Designing a minibinder for a DinB-like protein

The target is the DinB-like domain-containing protein from Staphylococcus saprophyticus.

Target sequence: MIKEQFKDSYKLLKKHLKDINESEATFQPDIANNNIKWQLGHLILLNDFLVFETINGDNALKQPVTKYFLWGTSPLNFDGNEPSFEELKLLLDEQFDRIFNNLEEQLKKIEVKQ

Starting binder: MEEEEEEDEEEEEEELLERLSALIPEFRQTIYEIEAMKEEAEGDENLKPAYQSLIRQYERLKDLAKAIMRR

In silico complex, binder last:
Amino acid sequence: MIKEQFKDSYKLLKKHLKDINESEATFQPDIANNNIKWQLGHLILLNDFLVFETINGDNALKQPVTKYFLWGTSPLNFDGNEPSFEELKLLLDEQFDRIFNNLEEQLKKIEVKQ
Amino acid sequence: MEEEEEEDEEEEEEELLERLSALIPEFRQTIYEIEAMKEEAEGDENLKPAYQSLIRQYERLKDLAKAIMRR
């Protein structure tokens, strides 16, 4: 159930982000502290943390994503060296494959209900 | 029954649970912020589905974090 829900949610996210260009991704409404680009980078980091760091230890935090999208950062930290939104979408695709190989094993180790 | 403690294992597990526990409020806050951004995007057909999908994915991460924290 969780694996299938995660997979379906990921596919829908990828579909809806496909139509978002860099200008839309970096648009920051006055009421917000970040934008879609930061939110995607942060999501990628959290996926790596939950799936890989909790299971494998250290695989997740070696990418440039941690510098720009870690807790306590915001688009104000962008300095022109951050990944583009297109690069983030590619990272999400690569992450999807890695996650689905490991998520099923993680769920077996963590009994969802006793 | 006397139990020999392996302090390193218990400390590592406690630190993991603390990190996961701190993530739950951050997920909730992030979801609230995206909901507000979605409400401001009523005239943009591209942004609204993107915000909605981001919310859904953060909710899946929250579900996963809670499952990991369960004993």

All structures and effects on binding described here are computed, not measured.

1. Binder S53 hydrogen-bonds to target H16, Y58 packs against target H42, L43 and L46, and I68 meets target L50 and I110. What do S53T, Y58H and I68V do together? They are predicted to impair binding severely, leaving no reliable pose. Smaller side chains at 58 and 68 may cover the hydrophobic surface less well. The starting design remains the current lead.

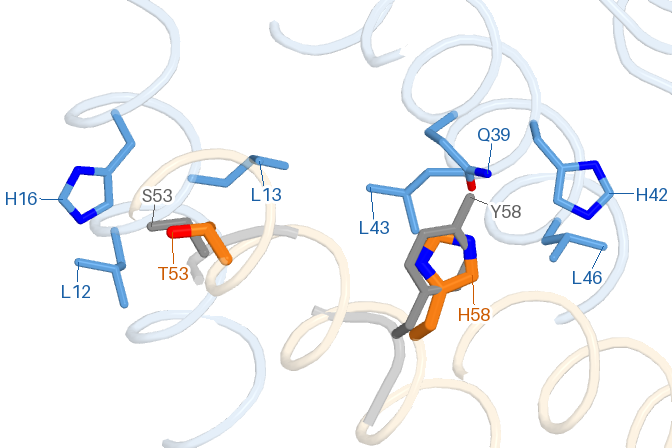
Y58H and S53T near target H16, H42, L43 and L46, with old side chains gray, new ones orange and target residues blue. Throughout, dashed lines are the polar contacts of just the one model drawn; some don't hold up in repeat predictions, and the text doesn't count them.

2. Binder P49 contacts target H16, while L61 nestles among target F6, L43, L46, N47 and L50. How do P49K and L61M fare? Predicted affinity increases, and this variant becomes the current lead. Both positions keep their partners, so contacts explain little, though replacing proline may steady the second helix.

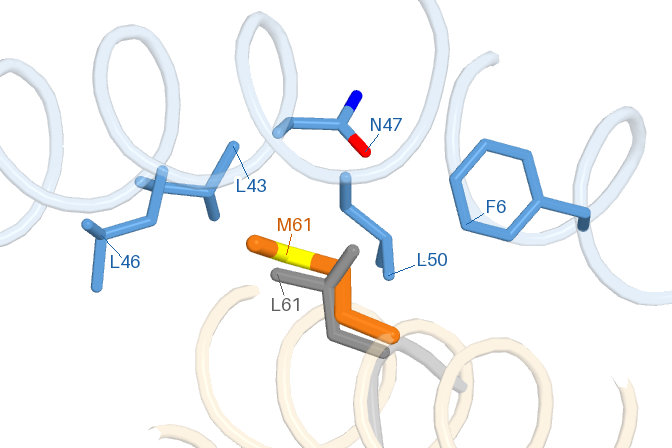
L61M beside target F6, L43, L46, N47 and L50.

3. Binder F27 rests on target L46, while N46 and R71 only graze target I20 and K113, respectively. What follows from F27Y, N46K and R71Q? The variant outperforms in silico and takes the lead. K46 forms a salt bridge with target E24 and a hydrogen bond to the target D19 backbone. Y27 keeps its packing, and Q71 may ease repulsion near target lysines, but no swap can be credited alone.

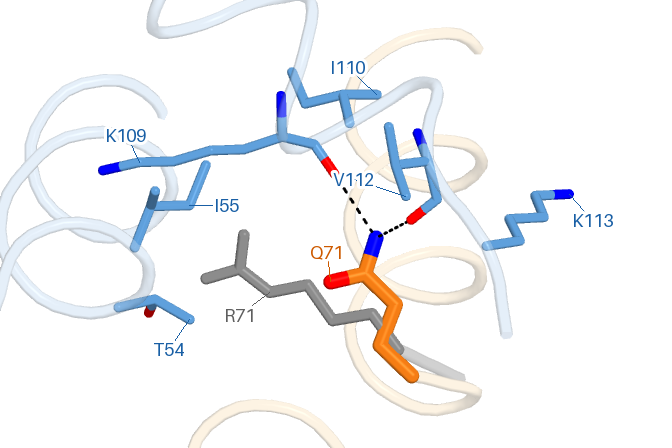
R71Q near target K109, I110, V112 and K113.

4. Binder T30 brushes target Q39 and H42, I34 packs on target Q39, and Q57 hydrogen-bonds to target S9 and Y10. What is the effect of T30S, I34L and Q57K? They are predicted to boost binding and are carried forward. S30 hydrogen-bonds to target Q39, L34 retains its packing, and K57 keeps the bond to target S9. Binder Y27 also gains hydrogen bonds to target L46 and N47, so better polar pairing may contribute.

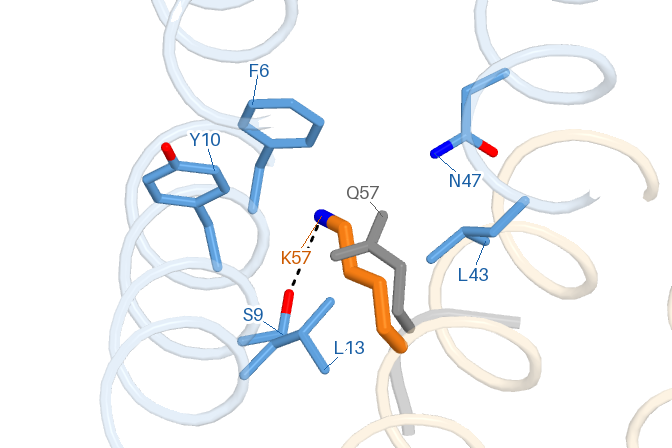
Q57K among target S9, Y10, L13 and L43.

5. Binder L47 lies loosely near target E24, F27 and I36, S53 meets target L12, L13 and H16, and K57 bonds to target S9. How do L47Y, S53A and K57Y compare with the current lead? They are predicted to be harmless but bring no gain, and are not kept. Both tyrosines add packing, perhaps offset by the lost hydrogen bond at 57.

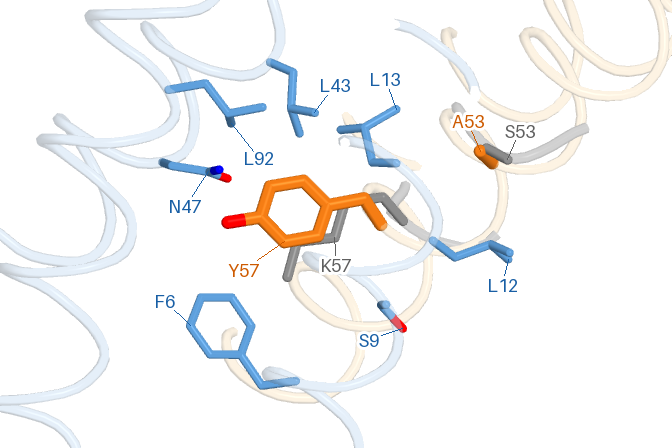
K57Y and S53A near target F6, S9, L12, L13 and L43.

6. Binder P25 has no lasting target contact, E40 touches target I31, and S53 lies against target L12, L13 and H16. What comes of P25A, E40D and S53A? They are predicted to improve binding, giving a new current lead. The swapped positions keep the same contacts, while binder E26 regains a hydrogen bond to target H42. Alanine favors helices, so a steadier binder is a plausible reason.

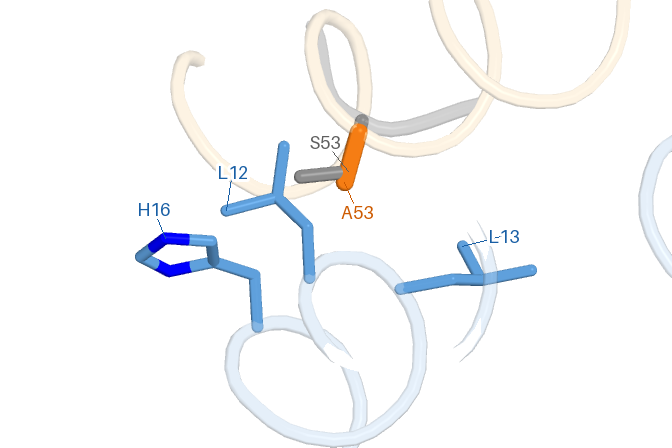
S53A against target L12, L13 and H16.

7. Binder Y51 packs on target I36, A53 on target L12, L13 and H16, and M61 on target F6 and N47. What happens with Y51N, A53G and M61Y? Predicted affinity decreases sharply, and no dependable pose emerges. Asparagine offers less hydrophobic surface, glycine loosens helices, and tyrosine may crowd position 61. The lead is unchanged.

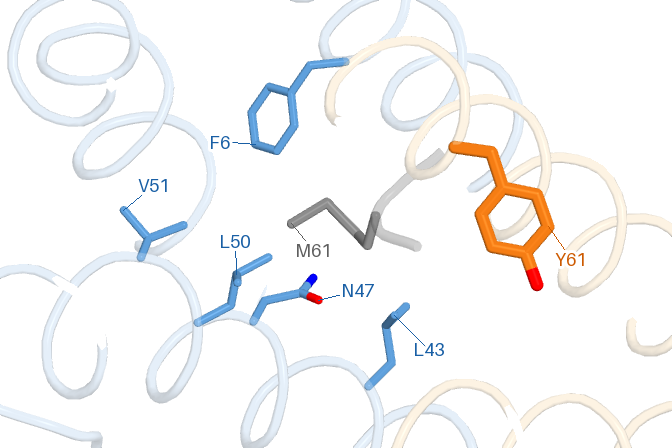
M61Y, overlaid on the earlier pose, near target F6, L43, N47 and L50.

8. Binder L34 touches target Q39, K49 touches target H16, and R60 touches target Q5 and S9. Where do L34K, K49Y and R60Q leave the design? It underperforms badly in silico and is dropped. Without a credible pose the cause is uncertain, though lysine at 34 may put a charge into a sheltered spot.

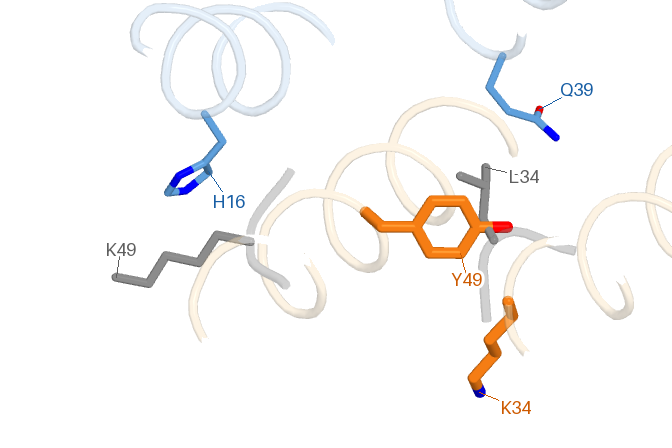
L34K and K49Y, overlaid on the earlier pose, near target Q39 and H16.

9. Binder M37 covers target P29 and A32, Y51 meets target I36, and K57 hydrogen-bonds to target F6 and S9. What do M37S, Y51W and K57L bring? They are predicted to be very harmful and are discarded. W51 reaches further, but S37 hardly meets its partners and L57 has no side-chain donor. Binder E26 and S30 also lose hydrogen bonds, so the losses seem to outweigh the added bulk.

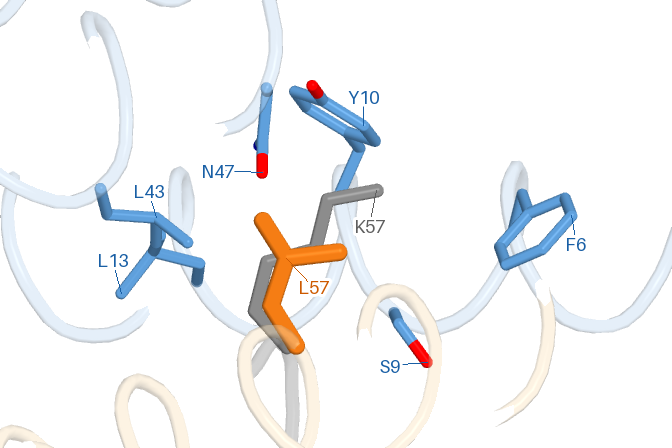
K57L near target F6, S9, Y10 and L43.

10. Binder M37 sits on target P29 and A32, and Y51 on target I36. What about M37V and Y51M? The pair is predicted to diminish binding, so the current lead stays. Both keep their partners, leaving the decline unexplained by contacts. Valine's weaker helix preference or the missing aromatic ring could matter.

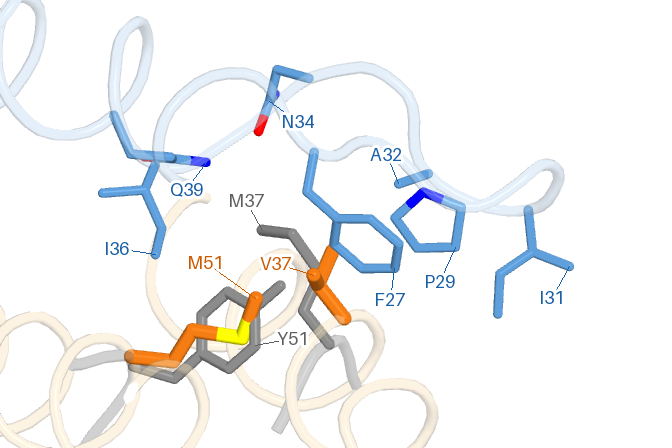
M37V and Y51M near target P29, A32 and I36.

11. Binder E26 hydrogen-bonds to target H42, E33 to target N34 and Q39, and Y58 to target Q39 and L43. How does the design respond to E26R, E33L and Y58E? Predicted affinity decreases steeply, and the swaps are rejected. The pose shifts, with R26 on target L43, L33 on target I36, and E58 lacking a stable partner. Dismantling the hydrogen-bond network probably contributes.

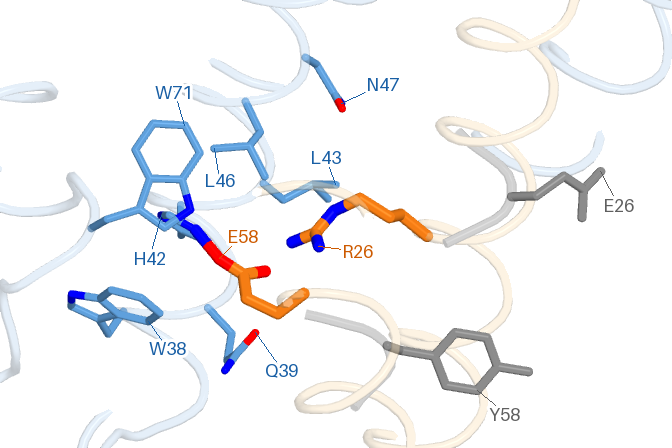
Y58E and E26R near target Q39, H42 and L43, with the old binder overlaid on the new pose.

12. Binder R19 leans on target T54, D40 on target I31, and L64 on target L50. What results from R19T, D40M and L64Y? They are predicted to impair binding greatly and are not adopted. The binder docks differently: T19 meets target V51, M40 spreads over target P29, I31 and A32, and Y64 loses steady contact. Tyrosine may be too bulky for the leucine's place.

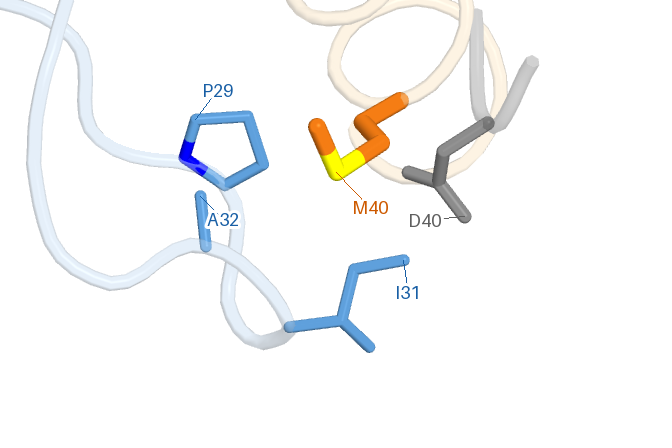
D40M beside target P29, I31 and A32.

13. Binder E12 has no stable partner, R19 touches target T54, and R60 touches target Q5 and S9. How do E12Q, R19S and R60T turn out? Predicted affinity holds about level, and the current lead stands. S19 still meets target T54 and T60 still meets target Q5, suggesting that neither arginine is essential.

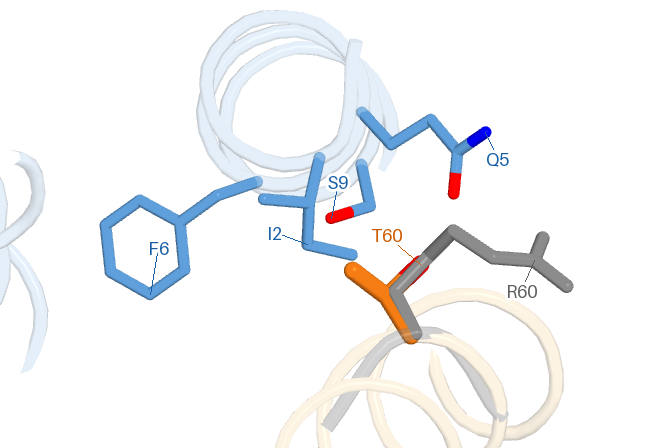
R60T near target Q5 and S9.

14. Binder L20 skims target L50 and T54, and Y51 packs against target I36. What do L20N and Y51A change? They are predicted to diminish binding markedly and are set aside. N20 remains marginal, and A51 scarcely reaches target I36. Losing the ring may matter, as may a polar residue at 20 disturbing the binder's own packing.

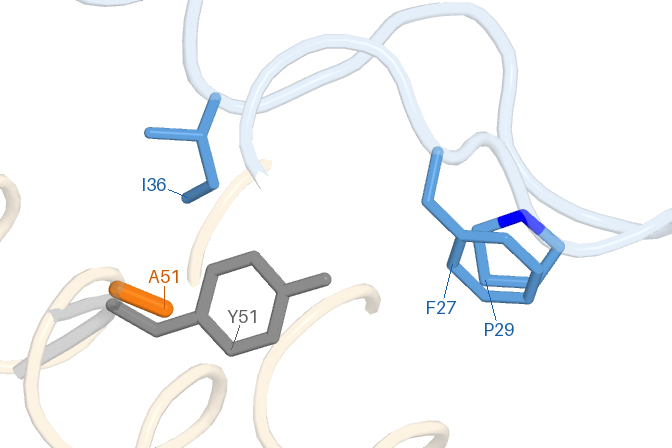
Y51A near target F27, P29 and I36.

15. Binder E9 and A67 lack steady target contacts, while L54 packs on target L13 and I36. What is the verdict on E9R, L54F and A67I? The variant underperforms in silico and is not kept. F54 additionally reaches target L17, Q39, L40 and L43, and I67 finds target I2. Yet binder E26 and S30 lose hydrogen bonds, perhaps because the ring nudges the helices out of place.

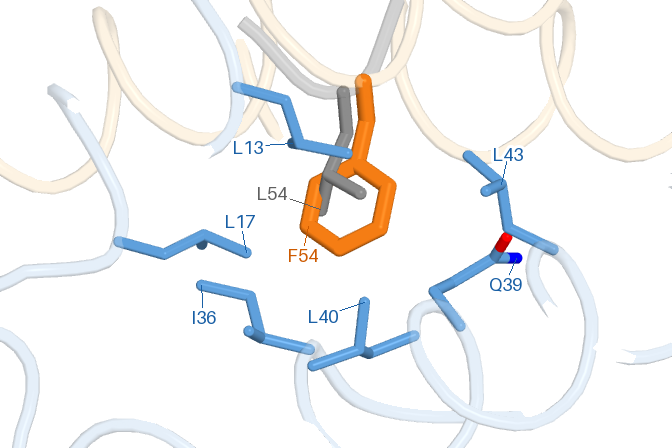
L54F among target L13, L17, I36, Q39, L40 and L43.

16. Binder E9 and E12 have no regular partners, whereas K46 bonds to target D19 and E24. What do E9D, E12D and K46A do? They are predicted to be harmless, without displacing the current lead. A46 only grazes target I20, so the salt bridge appears dispensable, perhaps because water competes for it.

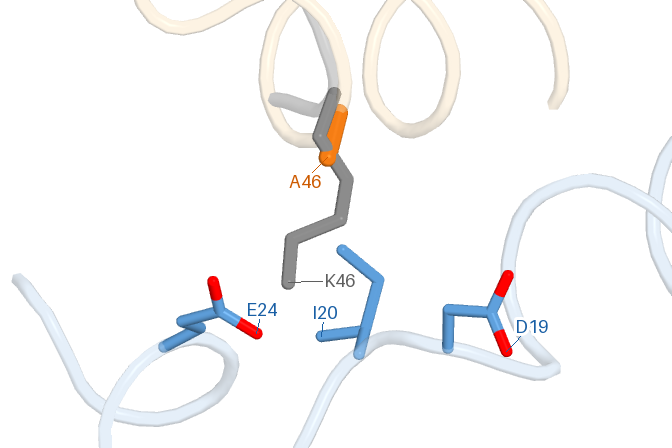
K46A near target D19, I20 and E24.

17. Binder Y27 hydrogen-bonds to target L46 and N47, M37 covers target P29 and A32, and A65 faces target L50. How do Y27F, M37H and A65Y perform? They are predicted to be strongly harmful, and the lead is retained. F27 loses those bonds, H37 trades target P29 for N34, and Y65 stays on target L50. Binder E26 and S30 lose hydrogen bonds too, possibly through crowding at 65.

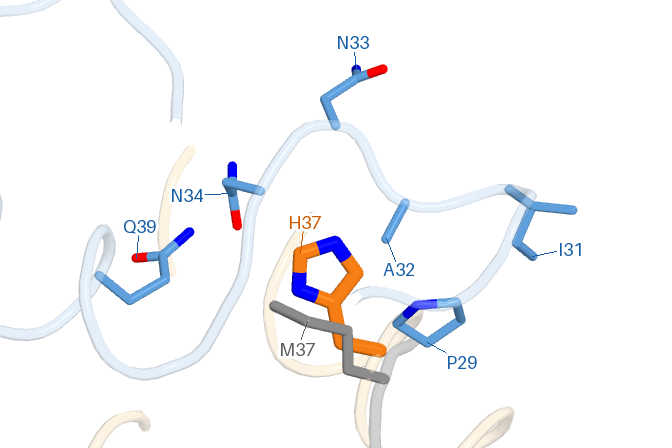
M37H near target P29, A32 and N34.

18. Binder Y27 bonds to target L46 and N47, and M61 packs on target F6 and N47. What happens when Y27F accompanies M61Q? Predicted affinity is essentially unchanged, so the current lead remains. F27 packs on target L46 and L50, and Q61 keeps the methionine's partners and adds target L43. The hydroxyl seems optional, pointing to M37H or A65Y as the likelier trouble in variant 17.

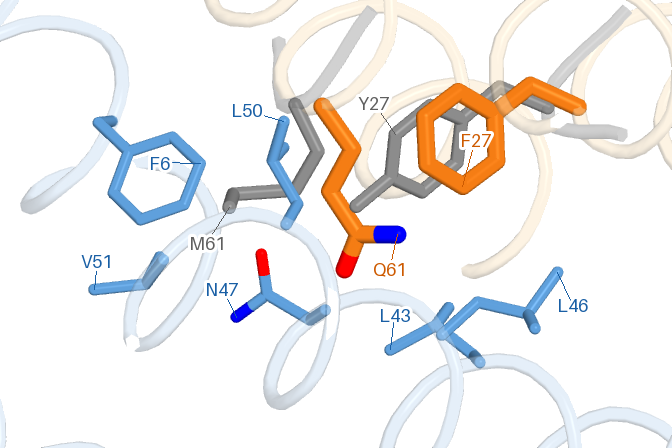
M61Q and Y27F near target F6, L43, L46, N47 and L50.

The best design is variant 6, which carries the swaps of variants 2, 3, 4 and 6 and is predicted to bind far better than the start.

Final binder: MEEEEEEDEEEEEEELLERLSALIAEYRQSIYELEAMKEDAEGDEKLKKAYQALIRKYERMKDLAKAIMRQ

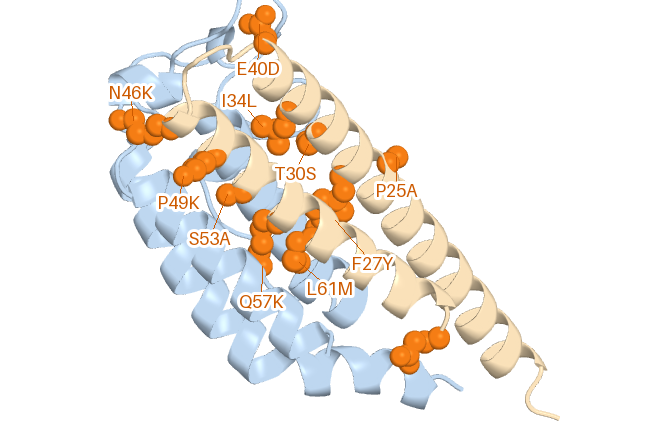
The final complex, with the target pale blue, the binder pale orange and side chains that differ from the start as orange spheres.

The predictions favor two helices covering the target's hydrophobic surface. Binder L23, an aromatic ring at 27, L64, A65 and I68 cover the patch around target L46 and L50. Binder A53 and L54 meet target L13, Y51 meets target I36, and M37 covers target P29 and A32. Position 61 accepts a flexible, medium-sized side chain beside target F6.

The favored polar groups are binder E26 for target H42, S30, E33 and Y58 for target Q39, and K57 for target S9. Binder positions 19, 46 and 60 appear tolerant. Because swaps came in groups, the cautions are inferences: avoid replacing Y51, Y58 or M37, adding aromatic bulk at 54, 61, 64 or 65, or gaining packing at the expense of the hydrogen bonds to target Q39 and H42.